# A nanobody against a Roadblock/LAMTOR2 domain protein

The starting design is a 120-residue nanobody that sits against a Roadblock/LAMTOR2 domain-containing protein from Gemmatimonadetes, using its CDR loops and one face of its framework.

Target sequence: MRTGAFEDLLNQVMRFPGVRGALVVAIRDGLVVDGRVHVGVHGEAVAALAASLYRRACRATGAKRGQGRTLELDAEEGRILIAGKDDLALMAVLERRANAGQARLAVRRAAQKLGKTGRE

Starting nanobody: QVQLQESGGGLVQAGGSLRLSCAASGRTDSIYSMAWFRQTPGKEREFVAAISWRGGRTLYADSVKGRLTISRGNAKNTVSLQMNVLKPDDTAVYYCAANALSGGNFSRYWGQGTQVTVSS

Computed backbone of the complex, before any changes:
Amino acid sequence: MRTGAFEDLLNQVMRFPGVRGALVVAIRDGLVVDGRVHVGVHGEAVAALAASLYRRACRATGAKRGQGRTLELDAEEGRILIAGKDDLALMAVLERRANAGQARLAVRRAAQKLGKTGRE
Amino acid sequence: QVQLQESGGGLVQAGGSLRLSCAASGRTDSIYSMAWFRQTPGKEREFVAAISWRGGRTLYADSVKGRLTISRGNAKNTVSLQMNVLKPDDTAVYYCAANALSGGNFSRYWGQGTQVTVSS
Repeated sequence: MRTGAFEDLLNQVMRFPGVRGALVVAIRDGLVVDGRVHVGVHGEAVAALAASLYRRACRATGAKRGQGRTLELDAEEGRILIAGKDDLALMAVLERRANAGQARLAVRRAAQKLGKTGRE
Repeated sequence: QVQLQESGGGLVQAGGSLRLSCAASGRTDSIYSMAWFRQTPGKEREFVAAISWRGGRTLYADSVKGRLTISRGNAKNTVSLQMNVLKPDDTAVYYCAANALSGGNFSRYWGQGTQVTVSS
């Protein structure tokens, strides 16, 4: 079964080498709307973390609703990229050796399309 | 391992109402959330609404807020989409989706779709 705005966005992110998972989550409460993960990725925990961190970062920096932000978390075992738009965030889980530059661009571009549901 | 069957679609005049239903069968124990998406010819599938399986928390696309309501159905393993004040722009095939999270693994299941046509 294919297609849809989230399916295409997730596929675009998952295509990059080293990407272990991609999820679309509701920023307010971490509700998983769509996603793909490889075995071993804790999608529920990662979704909750992504939503929480995104909300905190936006509050701390004074970000307005509707203005996209991108966050990166570097850890010993990998990297998490989080990009939000309106009520949704797209996140990617990368293994440590992944080329974050290309994935970062892909995640940012995909997140800009999250709010296209008949607005603007 | 999860089968979804939509029902309740049909033809309705603008301003009218429809209630869609989606029944999940098979291995439903790991379903975390369910969602409705819709697709018009020539366009990508778009998110409509989602609901958490246990908590009843919901998320709506801005284009449908106030008009469409997702809820758990009366029958076990069902969700409903109450559609009020329908507009011609709501014409689409509506797909039910189930998100399952088990041991950190994410799986997405789709129904076959049900046609909703709103005439002016």

All structures and binding effects here are computed from modeled interfaces, and none is measured. Numbering is sequential along each chain, with no antibody scheme applied.

The nanobody's S33 in CDR1, and N99 and R108 in CDR3, hydrogen-bond to the target backbone at V32 and V33, where a loop runs into a strand. In CDR2, R57 pairs with target D29 and L59 rests on target A26. Framework F47 covers target F6 and V33, while CDR3's F106 lies along target G35 to V37. Each variant is compared with the parent sequence, meaning the best design up to that point.

## The loops around target L31 to D34

When L101Y and R108T are modeled together in CDR3, the complex is destabilized. L101 has no stable partner in the parent, but R108 bonds to the backbone of target V33 and forms a salt bridge with D34. Threonine lacks both the reach and the charge, which is a plausible cause, though the variant cannot be placed reliably and neither substitution is tested alone.

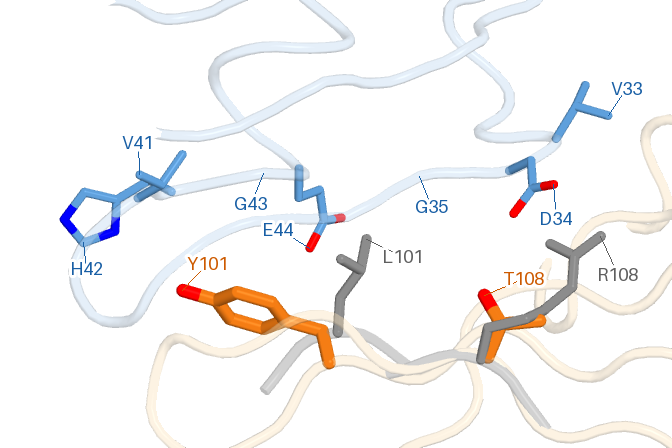
L101Y and R108T are laid onto the parent's pose near target V33 to G35 and V41 to E44, with old side chains gray, new ones orange and target residues blue. Only one of the repeated predictions is pictured each time, with dashes for its possible hydrogen bonds; a bond that most other predictions lack is treated as absent in the text.

Predicted affinity for the S33L variant goes down. The CDR1 serine hydrogen-bonds to the backbone of target V32, and leucine replaces its hydroxyl with hydrocarbon bulk. No dependable binding mode emerges, so a lost bond or crowding is only an inference.

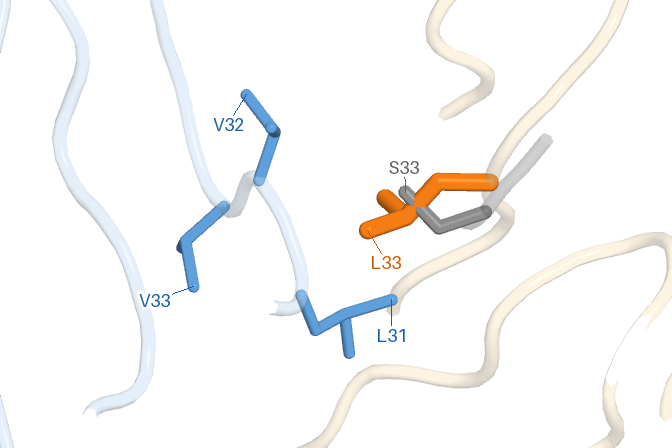
S33L is shown beside target L31, V32 and V33.

The binder bearing S33M and N105H is predicted to stick less well than the parent sequence. Methionine also removes the hydroxyl facing target V32, while N105 in CDR3 only grazes target V39 and G40 to begin with. The result resembles S33L, but the pose is uncertain and the histidine may contribute.

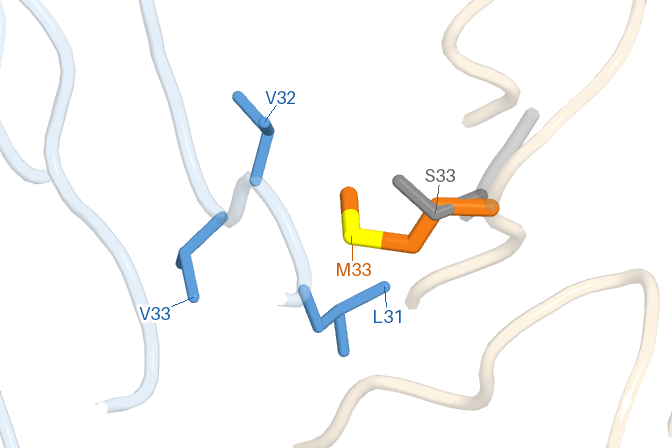
S33M is shown with target L31, V32 and V33.

Modeling S52L in CDR2 destabilizes the complex. The serine just brushes target L31, and the leucine variant finds no convincing placement. There may be too little room for a larger side chain, although the contacts do not settle it.

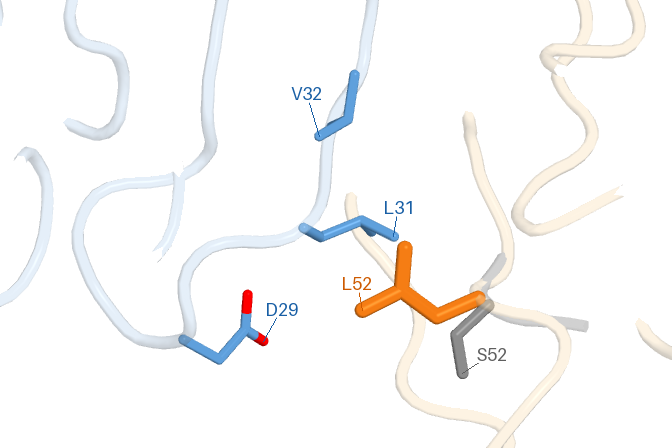
S52L is superimposed on the parent's pose near target D29, L31 and V32.

Predicted affinity for the N99R variant falls. The short amide of this CDR3 asparagine bonds to the backbone of target V32 and V33. Arginine can donate hydrogen bonds too, but it is probably too long to do so from the same spot, and its geometry remains unresolved.

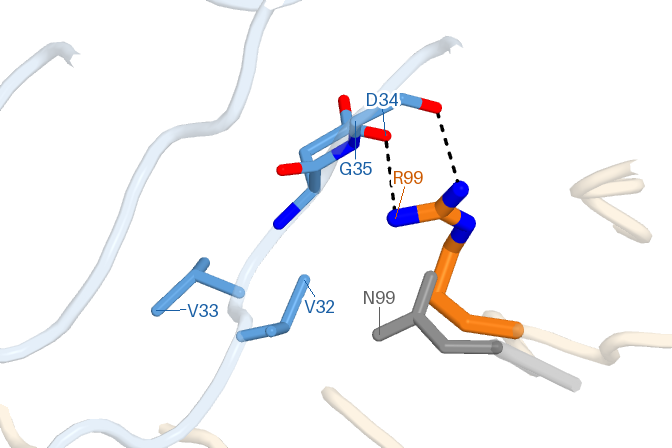
N99R is shown beside target V32 through G35.

## CDR1 and the helix at target E44

The binder bearing Y32F and L101F is expected to hold about as well as the parent sequence. In CDR1, F32 lies against target V32 and E44 just as the tyrosine does, and F101 reaches target H42 where leucine has no lasting contact. The added packing brings no net gain in this pair, and the starting design remains the parent.

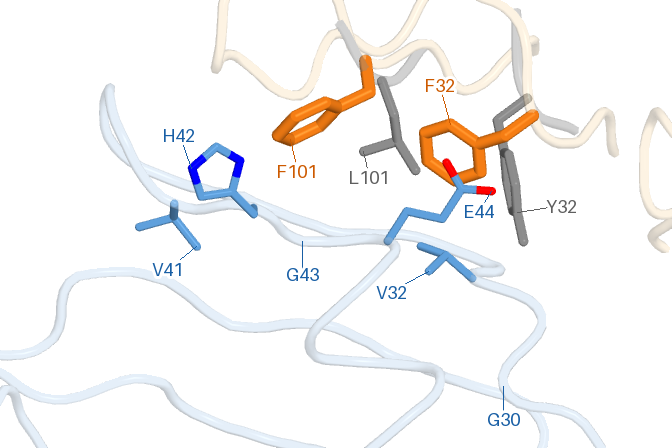
Y32F and L101F are shown with target G30, V32 and V41 to E44.

When Y32R is modeled, the complex is greatly stabilized. Arginine gives up the tyrosine's contact with target V32 but stays against target E44 and forms a salt bridge with it, so charge pairing is the likely benefit. Elsewhere, binder R45 meets target A5, binder L59 meets target L88, and binder N105 bonds to the backbone of target V39, while binder D62 loses its bridge to target R119. Y32R is carried forward.

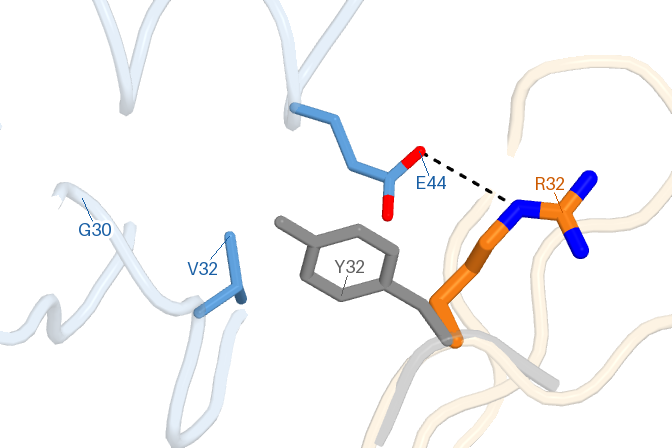
Y32R is shown with target G30, V32 and E44.

## CDR2 and the loop at target D29

Predicted affinity for the I51F variant drops sharply from that of the new parent. I51 makes only glancing contact with target L31, so direct contacts explain little, and the variant has no trustworthy pose. This position usually faces into the nanobody's own fold, where a ring could distort CDR2.

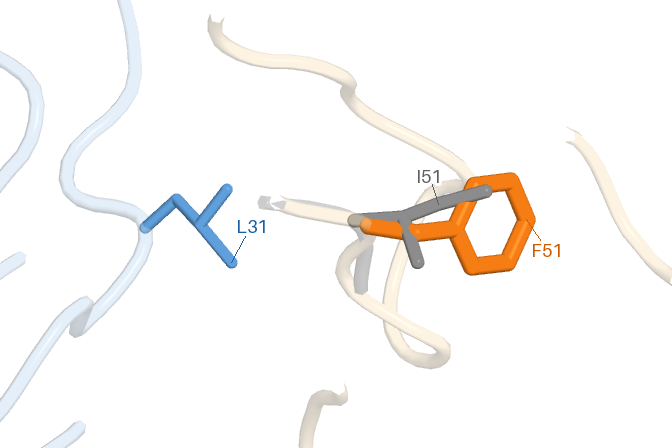
I51F is laid onto the parent's pose beside target L31.

The binder bearing R57H is predicted to stick far less well than the parent sequence. In this parent, R57 lies against target D29 and hydrogen-bonds to its backbone. Histidine is shorter and mostly neutral, which presumably suits the acidic loop less well, though the model cannot place the variant with confidence.

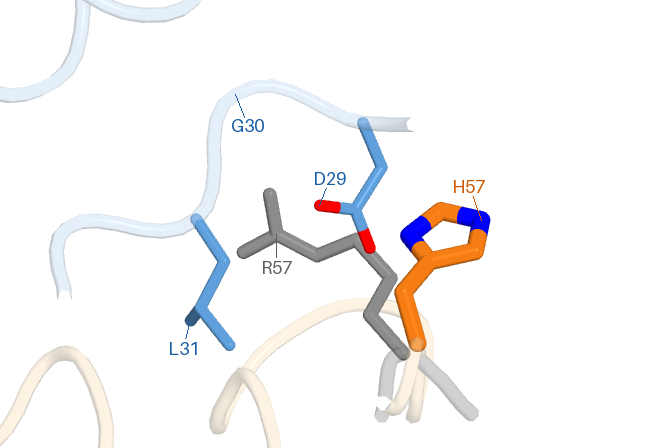
R57H is shown next to target D29, G30 and L31.

With R57I modeled, the complex is strongly destabilized. Isoleucine has no side-chain donor for the backbone of target D29 and no positive charge. The pose is again uncertain, but both replacements suggest a preference for a long, basic residue here.

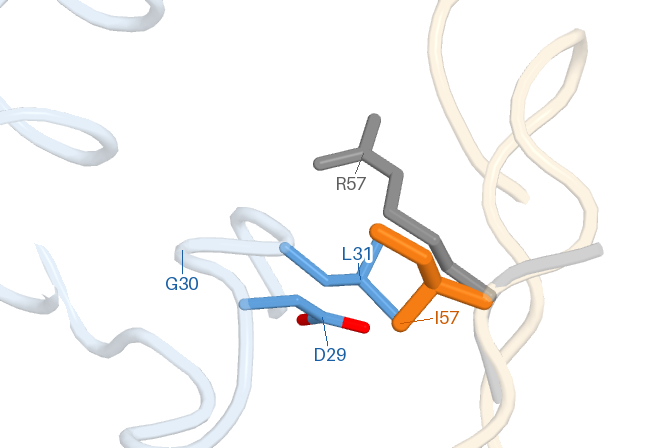
R57I is superimposed on the parent's pose near target D29, G30 and L31.

## The surface on either side of target V32

Predicted affinity for the variant with R32I and N99L goes up. I32 still touches target E44, without the salt bridge, and L99 trades a hydrogen bond to the backbone of target V33 for packing against V32 and D34. Binder L101 now also leans on target E44, while binder R45 loses its bond to target T3 and its contact with A5, and binder N105 releases target V39.

Nonpolar packing seems to outweigh the lost polar interactions, perhaps because hydrocarbon is cheaper to strip of water. Neither substitution can be credited alone, and both pass into the parent sequence.

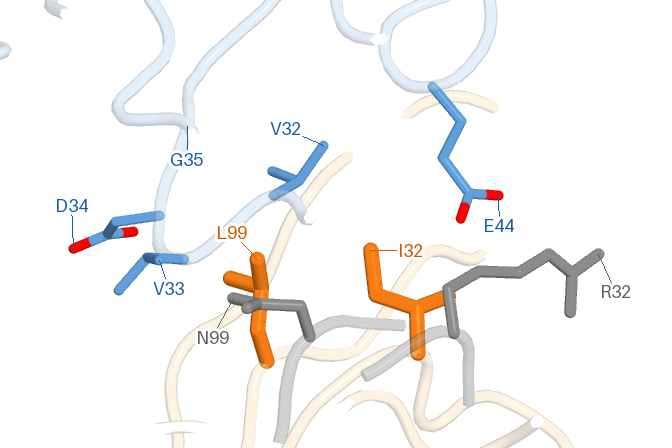
R32I and N99L are shown with target V32 to G35 and E44.

The binder bearing S33D and R57K is expected to hold far more weakly than the parent sequence. D33 loses the serine's bond to the backbone of target V32 and only skims L31 to V33. K57 keeps the arginine's contacts with target D29 and adds L31. A carboxylate stranded beside nonpolar side chains looks the likelier problem, but the pair does not clear the lysine.

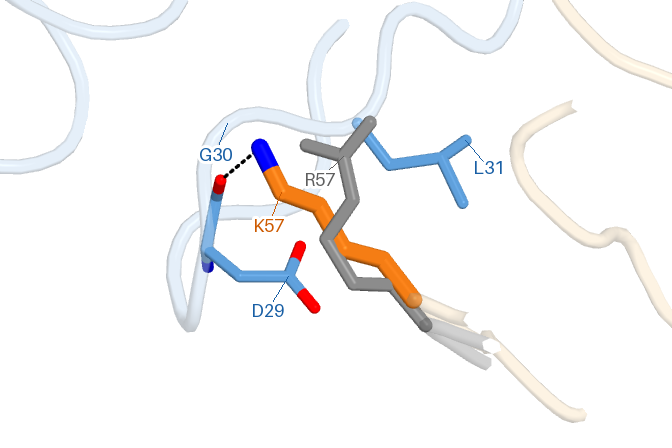
R57K is shown beside target D29, G30 and L31.

## The patch at target A26, and the flank at E44

When L59V is modeled in CDR2, the complex is stabilized. Valine touches the same target residues as leucine, A26, D87 and L88, and framework F47 now reaches target L88 too. The shorter side chain may let the surfaces settle closer while staying nonpolar. L59V joins the parent sequence.

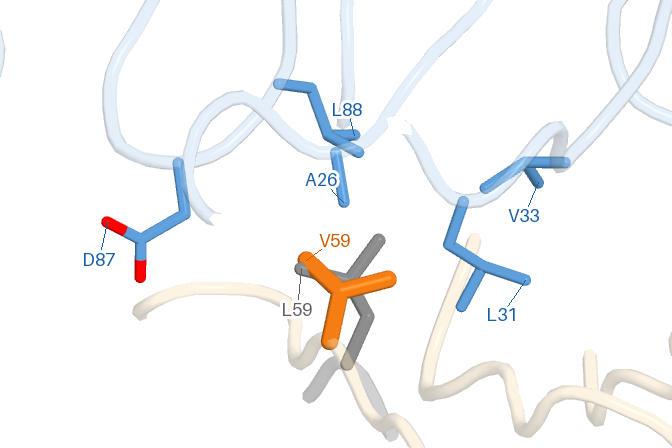
L59V is shown among target A26, L31, V33, D87 and L88.

Predicted affinity for the A50P variant goes down steeply. The alanine, at the start of CDR2, sits against target V33, whereas proline only brushes A26, L31 and V33. Binder R57 stops packing against target D29, and binder V59 leaves target A26 and D87. Proline's ring and missing amide hydrogen probably disturb the strand, and new contacts, including a salt bridge from binder R54 to target E44, do not compensate.

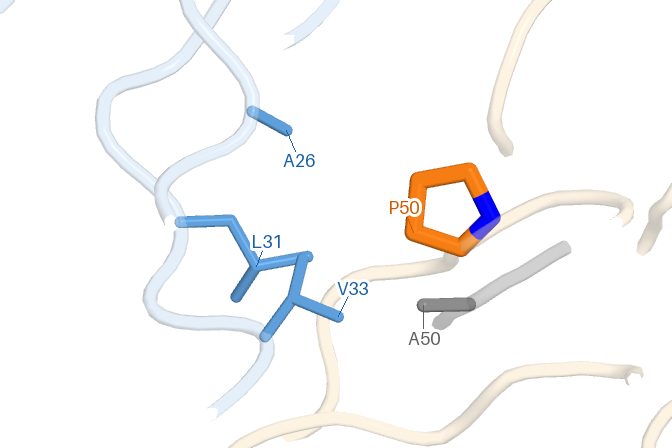
A50P is shown with target A26, L31 and V33.

The binder bearing I32L is predicted to stick about as well as the parent sequence. Both isomers rest against target E44, so branching appears to matter little at this CDR1 position. The parent keeps isoleucine.

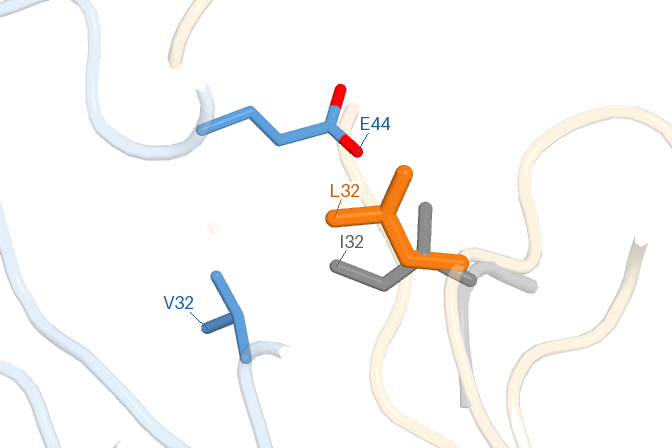
I32L is shown near target V32 and E44.

Modeling V59H destabilizes the complex severely. Histidine retains target A26 but exchanges D87 and L88 for D29 and L31, hydrogen-bonding to D29. Binder A50 also comes off target V33, although binder S33 and L99 gain contact with target L31 and V33, respectively. The larger, polar ring apparently costs more in fit than its hydrogen bond returns.

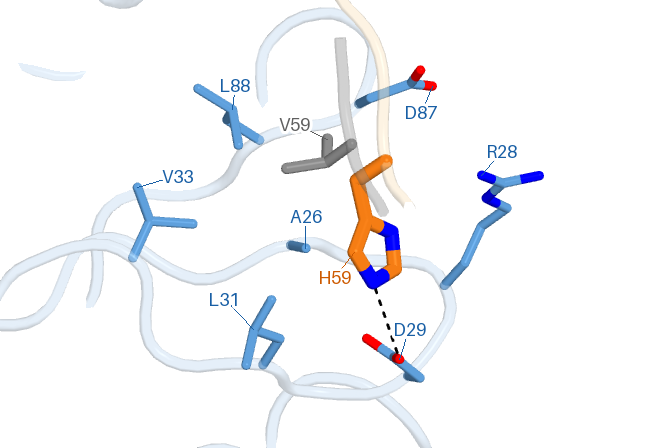
V59H is shown among target A26, D29, L31, V33, D87 and L88.

## The interface as a whole

The best design carries Y32I, L59V and N99L relative to the start. It is predicted to bind far better than the starting nanobody, and its interface is modeled with confidence.

Final nanobody: QVQLQESGGGLVQAGGSLRLSCAASGRTDSIISMAWFRQTPGKEREFVAAISWRGGRTVYADSVKGRLTISRGNAKNTVSLQMNVLKPDDTAVYYCAALALSGGNFSRYWGQGTQVTVSS

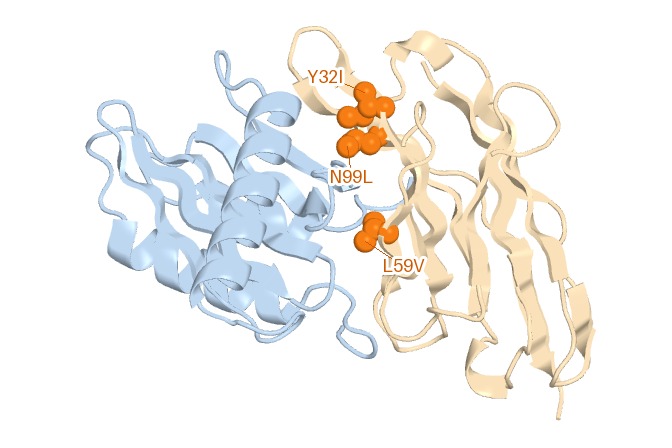
The final complex is shown with the target pale blue, the binder pale orange and the side chains of Y32I, L59V and N99L as orange spheres.

The predictions favor compact nonpolar side chains over the target's hydrophobic surface: the binder's A50 on target V33, V59 on target A26 and L88, and L99 on target V32. Binder position 32, facing target E44, has more latitude. Arginine does much better than tyrosine alongside N99, and isoleucine and leucine serve about equally alongside L99. The binder's F37, F47, F106 and W110 add aromatic packing, though none is varied.

Around that packing, the predictions favor keeping the binder's polar contacts: a small hydroxyl at S33 for the backbone of target V32, R57 for target D29, and probably R108 for target V33 and D34. They disfavor added bulk at binder positions 33, 51 and 52, proline at 50, histidine or isoleucine at 57, histidine at 59, arginine at 99 and, less certainly, an acid at 33.